# Side-chain changes in a nanobody directed at a phage tail protein

This site on a bacterial phage tail protein poses a problem of mixed chemistry. A binder must cover a largely nonpolar helical surface while accommodating the aromatic and charged residues of neighbouring loops. The structures and effects described here are computational predictions, assessed at the interface rather than measured.

Target sequence: MAEPYIGEIRPFGYNFAPYGWAYCTGSTMEISQNQVLFAIIGNRFGGDGRQVFKLPDLQGRVPMGSGTGPGLTPRSIASTVGEEVVTIAFPFMPQHNHSVVIEAAGGKSGPVTGAVPTSQFLAAATFVAAGPPTLELLYSKTVPNGNALASNALSEVGGQENSGIPASHENRQPFLVINFCIALDGVFPYRPQ

Starting nanobody: QVQLVESGGGSAQPGGSLRLSCAVSGSISNILIVGWFRQAPGKQRELVARITAVDDSINYADSVKGRFTISRDNGWNTVYLQSNSLKPEDSAVYYCNVIRLVERSRSTPDYWGQGTQVTVSS

Predicted complex (target, then binder):
Amino acid sequence: MAEPYIGEIRPFGYNFAPYGWAYCTGSTMEISQNQVLFAIIGNRFGGDGRQVFKLPDLQGRVPMGSGTGPGLTPRSIASTVGEEVVTIAFPFMPQHNHSVVIEAAGGKSGPVTGAVPTSQFLAAATFVAAGPPTLELLYSKTVPNGNALASNALSEVGGQENSGIPASHENRQPFLVINFCIALDGVFPYRPQ
Amino acid sequence: QVQLVESGGGSAQPGGSLRLSCAVSGSISNILIVGWFRQAPGKQRELVARITAVDDSINYADSVKGRFTISRDNGWNTVYLQSNSLKPEDSAVYYCNVIRLVERSRSTPDYWGQGTQVTVSS
Repeated sequence: MAEPYIGEIRPFGYNFAPYGWAYCTGSTMEISQNQVLFAIIGNRFGGDGRQVFKLPDLQGRVPMGSGTGPGLTPRSIASTVGEEVVTIAFPFMPQHNHSVVIEAAGGKSGPVTGAVPTSQFLAAATFVAAGPPTLELLYSKTVPNGNALASNALSEVGGQENSGIPASHENRQPFLVINFCIALDGVFPYRPQ
Repeated sequence: QVQLVESGGGSAQPGGSLRLSCAVSGSISNILIVGWFRQAPGKQRELVARITAVDDSINYADSVKGRFTISRDNGWNTVYLQSNSLKPEDSAVYYCNVIRLVERSRSTPDYWGQGTQVTVSS
């Protein structure tokens, strides 16, 4: 049986729509010239339903079965769901923190000239005079008023460079693009009685 | 070979209601689309409401949306237009229209009723 049902959607390997078929690209169709197809699909894919209706738009989309599978979200025909790319919104970030590591023993290295140390750790302050080293008090019980560590005490990671805006990433599985077409002509698909 | 007979027209006061009926007889298999149209004097015939037979998709003209309801019985023997909150501008001759599929020729002939007058007092 070579003749399609009107409104049948098929994937094709060609780079063109065969005679009697149209691409599923959301094209606007005049009802007066496509009454049978309109009777079958209505304007559920768009259009005013009075003069025009639209074909399905499968550009960049994967088809999904309609209805409600056990334990799954109901999906109605012609609905679209999903995003091509996503960014992580604040509520979706995993809970995490950052540790500040401090050496408990007294300091043993002085500052090196020029550069911030890359292999040394902040440690308890000491000074050496005649006699044994003594520890300096580095903490206060008084709540600080407006003072904070330098803004570069922790490095930034992630996001778009120098923007503070979260980066987006691809949200789709690997895919291979083929053409989907809908039959404009063929056998009428009767409803069961 | 489809015969259409409209009924239920008449006079109404503003804010009133009328229920139009379209009796459909003859070769009623393969109905595709049923609609109500209206034509006021000096104006072009316009769509009021349309229903498709395959999935009962319904479309209304903006001027009647929320006030008019198209419906049908289970066998497509009668199609209704419930017209509520009538306005003087709803005065027109209302026509029932049926489009069917003739499978052999794949043609879609349309059929029209004789029309029923609806008059809403100004």

Numbering is sequential along each chain, and CDR1 to CDR3 are the nanobody's binding loops. Each step changes the best binder so far, called the reference, and is compared with it.

## Alanine 53 to leucine, arginine 106 to proline

With alanine 53 changed to leucine and arginine 106 to proline, the binder is predicted to grip far more loosely than the reference. Ala53 has no stable partner, but Arg106 in CDR3 forms salt bridges with target Glu3 and Asp185. Proline cannot supply these and constrains the backbone, a plausible cause, although no reliable complex emerges.

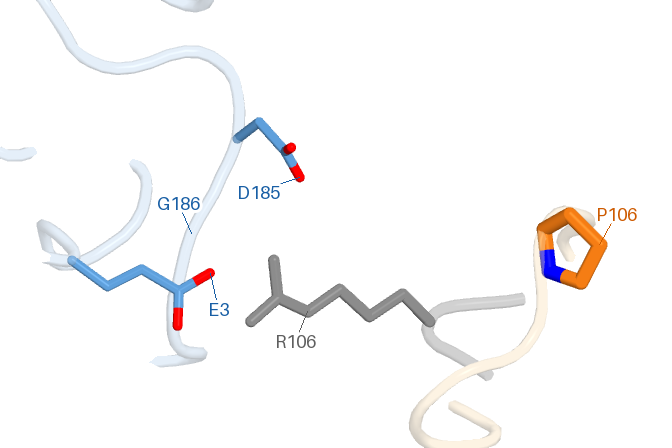
Arginine 106 to proline, overlaid on the reference pose near target Glu3, Asp185 and Gly186 (old side chain gray, new orange, target blue). Here and below, any dashes link polar atoms that lie close in one sampled model; the text goes by what most predictions agree on, which may be fewer bonds.

## Leucine 32 to phenylalanine

Predicted binding drops sharply on changing leucine 32 to phenylalanine. This CDR1 leucine nestles among target Val36, Ala39 and Phe188. The variant cannot be placed with confidence, suggesting that the rigid ring is too bulky there.

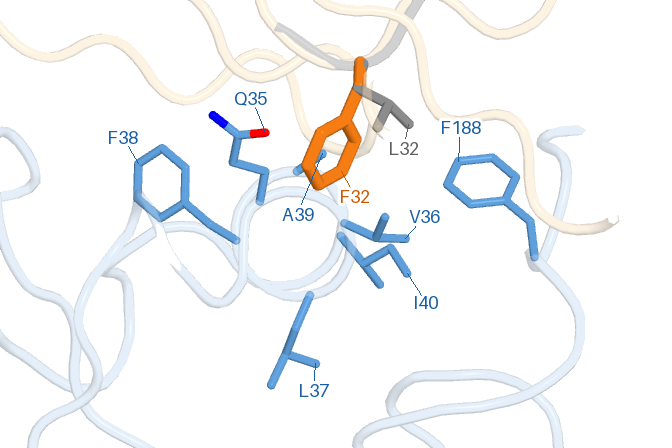
Leucine 32 to phenylalanine, overlaid on the reference pose near target Val36, Ala39 and Phe188.

## Isoleucine 33 to lysine, arginine 50 to glutamine

In silico, isoleucine 33 to lysine with arginine 50 to glutamine should greatly lower affinity. Ile33 in CDR1 covers target Gln35, Phe38 and Ala39, while Arg50 in CDR2 rests on target Phe38 and hydrogen-bonds to the backbone of target Gly49 and Arg50. No dependable pose results, and either buried charge or lost reach could be responsible.

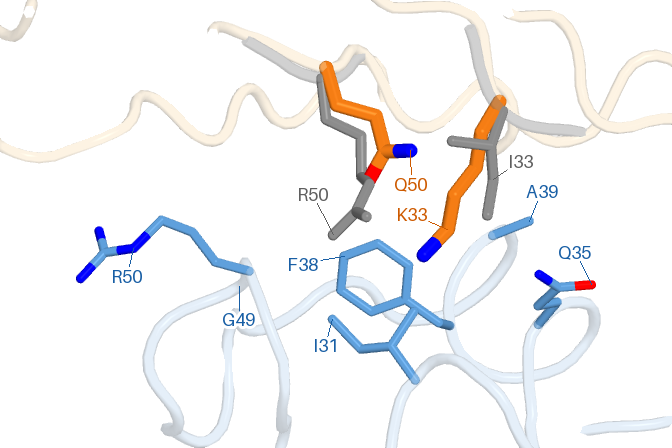
Isoleucine 33 to lysine and arginine 50 to glutamine, overlaid on the reference pose near target Phe38, Ala39 and Gly49.

## Arginine 50 to aspartate

Changing binder arginine 50 to aspartate would bring a large loss of predicted binding. The short carboxylate cannot donate arginine's hydrogen bonds to the target backbone, which may explain why no convincing complex forms.

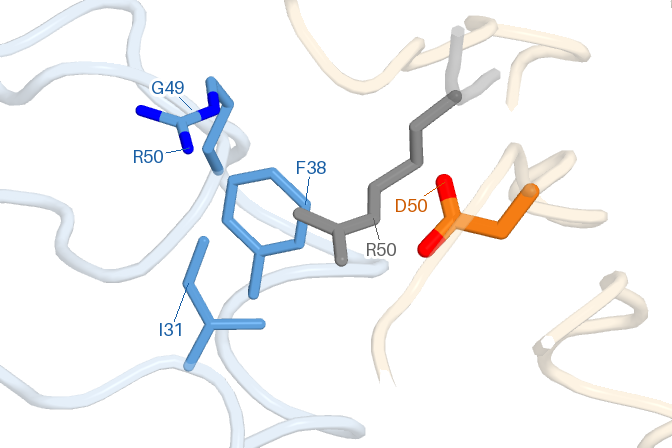
Arginine 50 to aspartate beside target Phe38, Gly49 and Arg50.

## Alanine 53 to leucine

As for alanine 53 to leucine alone, modelled binding is essentially unaffected. The larger CDR2 side chain only grazes target Arg191, and contacts elsewhere shift without net benefit. The change is not retained, but it implicates proline 106 in the earlier paired loss.

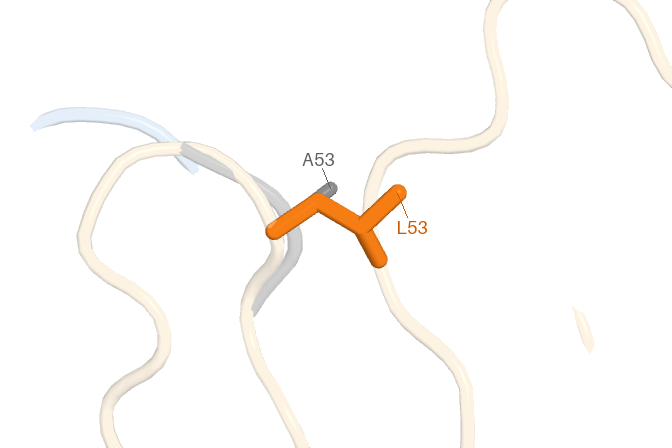
Alanine 53 to leucine, with no target residue near enough to draw.

## Arginine 50 to lysine

In the arginine 50 to lysine variant, the computed interaction is severely weakened. The pose becomes uncertain even though the charge remains, so the binder probably depends on arginine's flat, multiply donating guanidinium group near target Phe38 and Gly49.

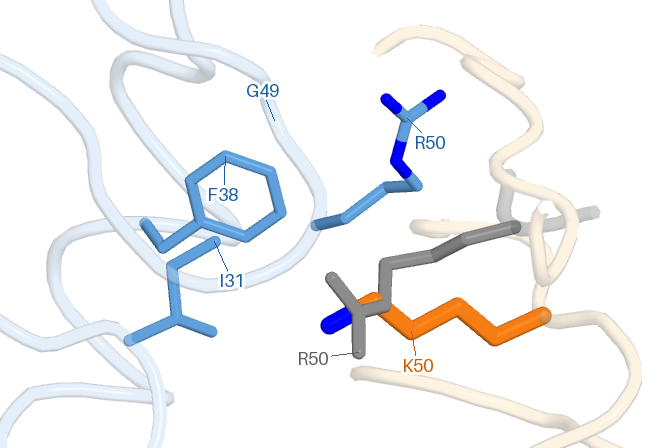
Arginine 50 to lysine beside target Phe38, Gly49 and Arg50.

## Valine 54 to leucine

Once valine 54 is changed to leucine, the binder is expected to grip more tightly than the reference. This CDR2 residue gives up target Ala39 but stays against Ile40 and Arg191, keeping its backbone hydrogen bond to the latter. Leucine's longer reach may fit better, though CDR3 also adjusts: binder Arg104 gains a salt bridge with target Glu3, while binder Glu103 leaves target Tyr190. The variant becomes the reference.

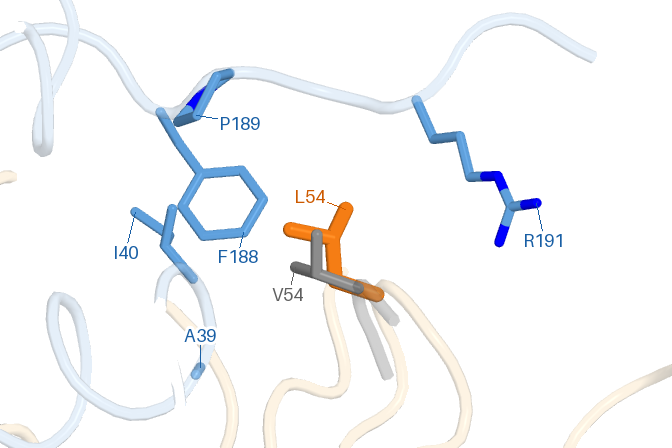
Valine 54 to leucine beside target Ala39, Ile40 and Arg191.

## Leucine 54 to phenylalanine, asparagine 59 to lysine

Computed binding falls steeply with leucine 54 to phenylalanine and asparagine 59 to lysine. The ring may crowd target Ile40 and Arg191, while lysine replaces a neighbour of target Gly49 with positive charge near an arginine-bearing loop. No trustworthy pose emerges, and the two effects cannot be separated.

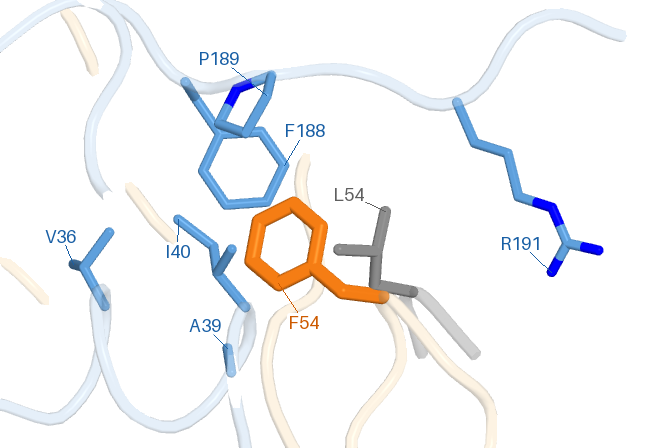
Leucine 54 to phenylalanine, overlaid on the reference pose near target Ile40, Phe188 and Arg191.

## Serine 105 to asparagine

In silico, serine 105 to asparagine should leave affinity about the same. Either side chain at this CDR3 position merely brushes target Val36, so little appears to be at stake. Serine stays.

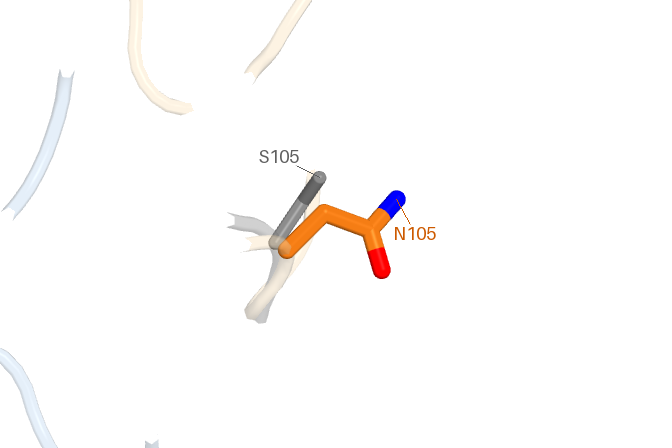
Serine 105 to asparagine, with no target residue within drawing distance.

## Leucine 32 to asparagine

Were leucine 32 changed to asparagine, the predicted result would be much weaker binding. An amide is probably a poor partner for the nonpolar target residues Val36, Ala39 and Phe188 that leucine covers, and the binder finds no well-defined placement.

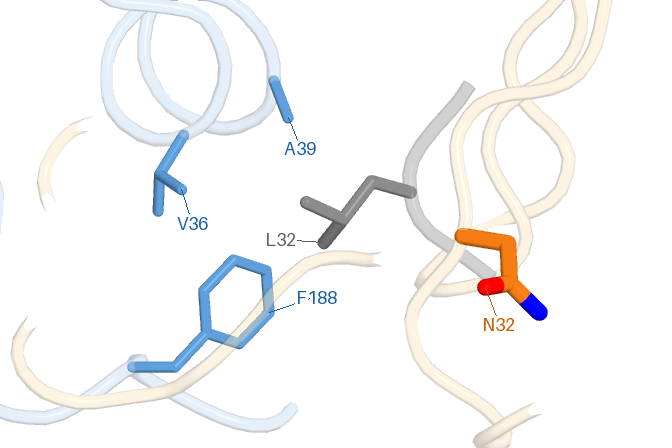
Leucine 32 to asparagine beside target Val36, Ala39 and Phe188.

## Leucine 32 to methionine, serine 107 to threonine

With leucine 32 to methionine and serine 107 to threonine, modelled binding suffers. Methionine still meets target Val36, Ala39 and Phe188, and threonine keeps serine's contact with target Gln33. The contacts do not explain the loss.

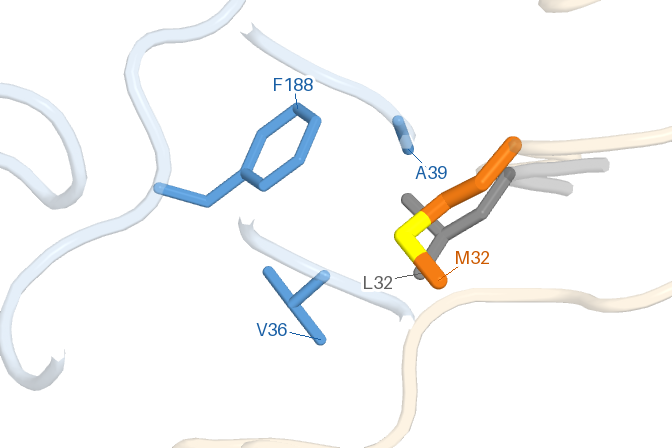
Leucine 32 to methionine beside target Val36, Ala39 and Phe188.

## Isoleucine 33 to leucine

In the isoleucine 33 to leucine variant, the predicted interaction is strengthened. Both isomers lie against target Phe38 and Ala39, and some CDR3 contacts disappear, so the gain has no obvious source. Moving the branch point outward may ease the fit against the helix. The change is carried forward.

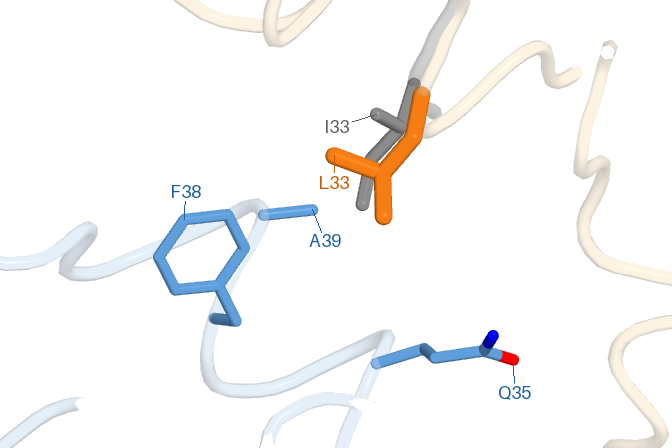
Isoleucine 33 to leucine beside target Gln35, Phe38 and Ala39.

## Leucine 54 to glutamate, threonine 108 to tyrosine

After leucine 54 to glutamate and threonine 108 to tyrosine, the binder is expected to hold far more loosely than the reference. The pose shifts, and Glu54 meets target Tyr190 instead of Ile40 and Arg191. Tyr108 trades threonine's hydrogen bond with target Gln35 for bonds to the backbone of target Gly186 and Phe188. Charge at a nonpolar contact, added bulk in CDR3, or both may displace the binder.

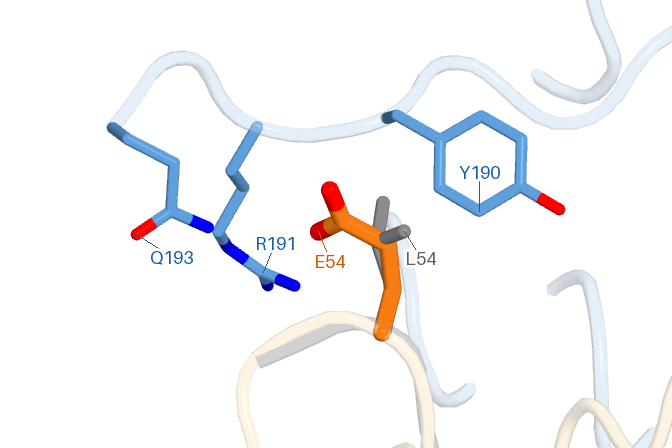
Leucine 54 to glutamate, with the reference binder overlaid on the new pose near target Tyr190, Arg191 and Gln193.

## Isoleucine 99 to histidine, leucine 101 to glycine

Predicted binding goes down markedly with isoleucine 99 to histidine and leucine 101 to glycine. Histidine preserves the contact with target Gln35, whereas glycine loses leucine's contact with target Phe188. That missing hydrophobic cover is the likelier cause, although neither CDR3 change is tested alone.

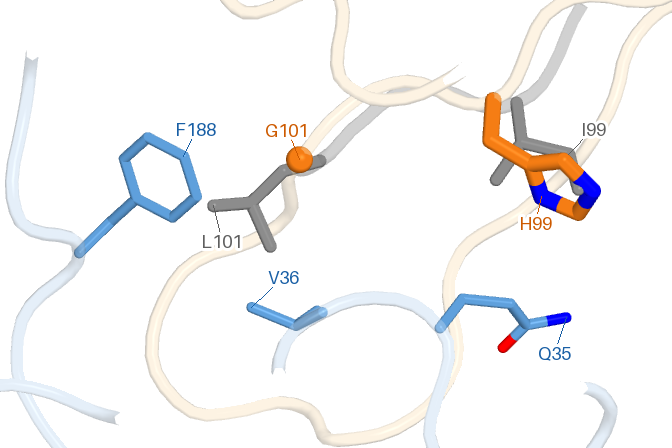
Isoleucine 99 to histidine and leucine 101 to glycine beside target Gln35, Val36 and Phe188.

## Arginine 50 to proline

In silico, binder arginine 50 to proline should reduce affinity drastically. Proline cannot make the side-chain hydrogen bond to the backbone of target Gly49 and may distort the start of CDR2. The complex is left poorly defined.

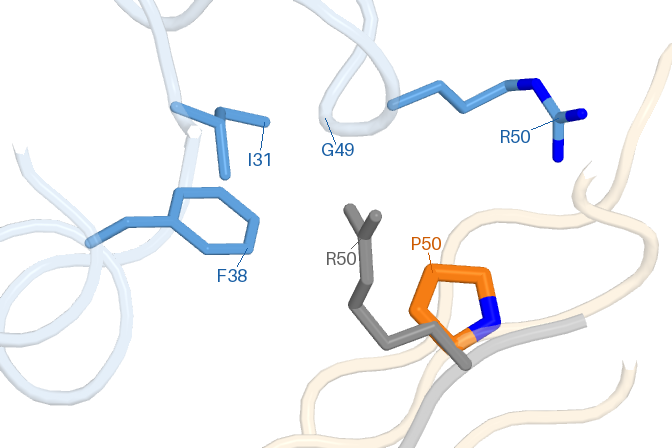
Arginine 50 to proline beside target Phe38, Gly49 and Arg50.

## Arginine 50 to tyrosine, isoleucine 99 to alanine

Were the binder to take on arginine 50 to tyrosine and isoleucine 99 to alanine, a large loss of binding would be expected. Tyrosine probably cannot reproduce arginine's bond to target Gly49, and alanine offers less surface to target Gln35. No reliable pose is available to check either explanation.

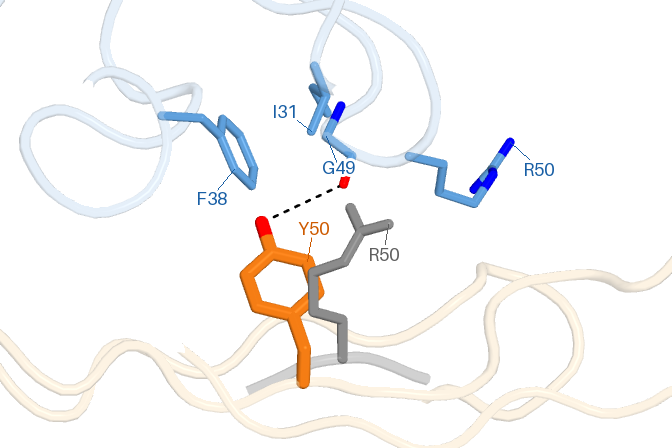
Arginine 50 to tyrosine beside target Phe38, Gly49 and Arg50.

## Asparagine 30 to serine, serine 57 to isoleucine

With asparagine 30 to serine and serine 57 to isoleucine, computed binding improves. Ser30 in CDR1 relinquishes asparagine's hydrogen bond and packing with target Tyr190. In CDR2, previously unengaged position 57 now rests against target Gly42, and binder Asp55 gains a salt bridge with target Arg191. Covering the exposed glycine may outweigh the lost contact, but neither change can be credited alone. Both are retained.

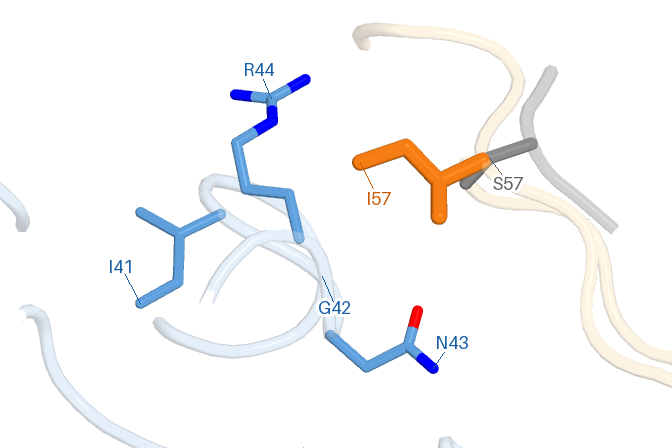
Serine 57 to isoleucine beside target Ile41, Gly42, Asn43 and Arg44.

## The resulting design

The best design combines asparagine 30 to serine, isoleucine 33 to leucine, valine 54 to leucine and serine 57 to isoleucine. Its predicted binding is far better than that of the starting nanobody, with moderate confidence in the modelled interface.

Final nanobody: QVQLVESGGGSAQPGGSLRLSCAVSGSISSILLVGWFRQAPGKQRELVARITALDDIINYADSVKGRFTISRDNGWNTVYLQSNSLKPEDSAVYYCNVIRLVERSRSTPDYWGQGTQVTVSS

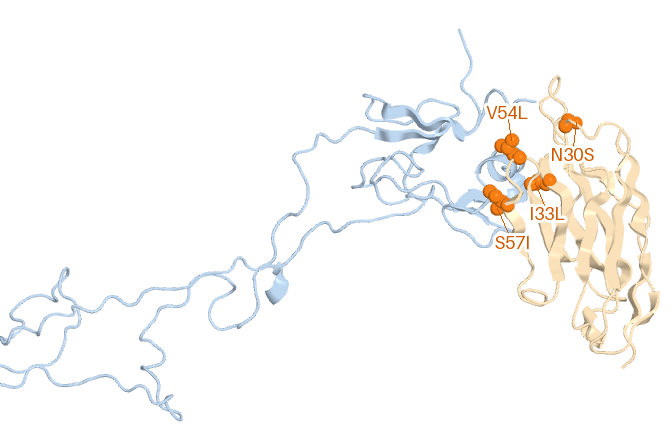
The final complex, with the target pale blue, the binder pale orange and changed side chains as orange spheres.

The predictions favor aliphatic side chains over the target's nonpolar surface: binder Leu32 against Val36, Ala39 and Phe188, Leu33 against Phe38 and Ala39, and Leu54 against Ile40 and Arg191. Paired changes also support binder Ile57 and Leu101, less directly.

Among polar residues, they favor arginine at binder position 50, where even lysine is no substitute, and apparently at 106, facing target Glu3 and Asp185. Binder positions 53 and 105 tolerate the changes tried. The predictions argue against replacing either arginine, against an aromatic ring or amide at 32 and, more tentatively, against charge at 33 or 54, a ring at 54, or removing the side chain at 101.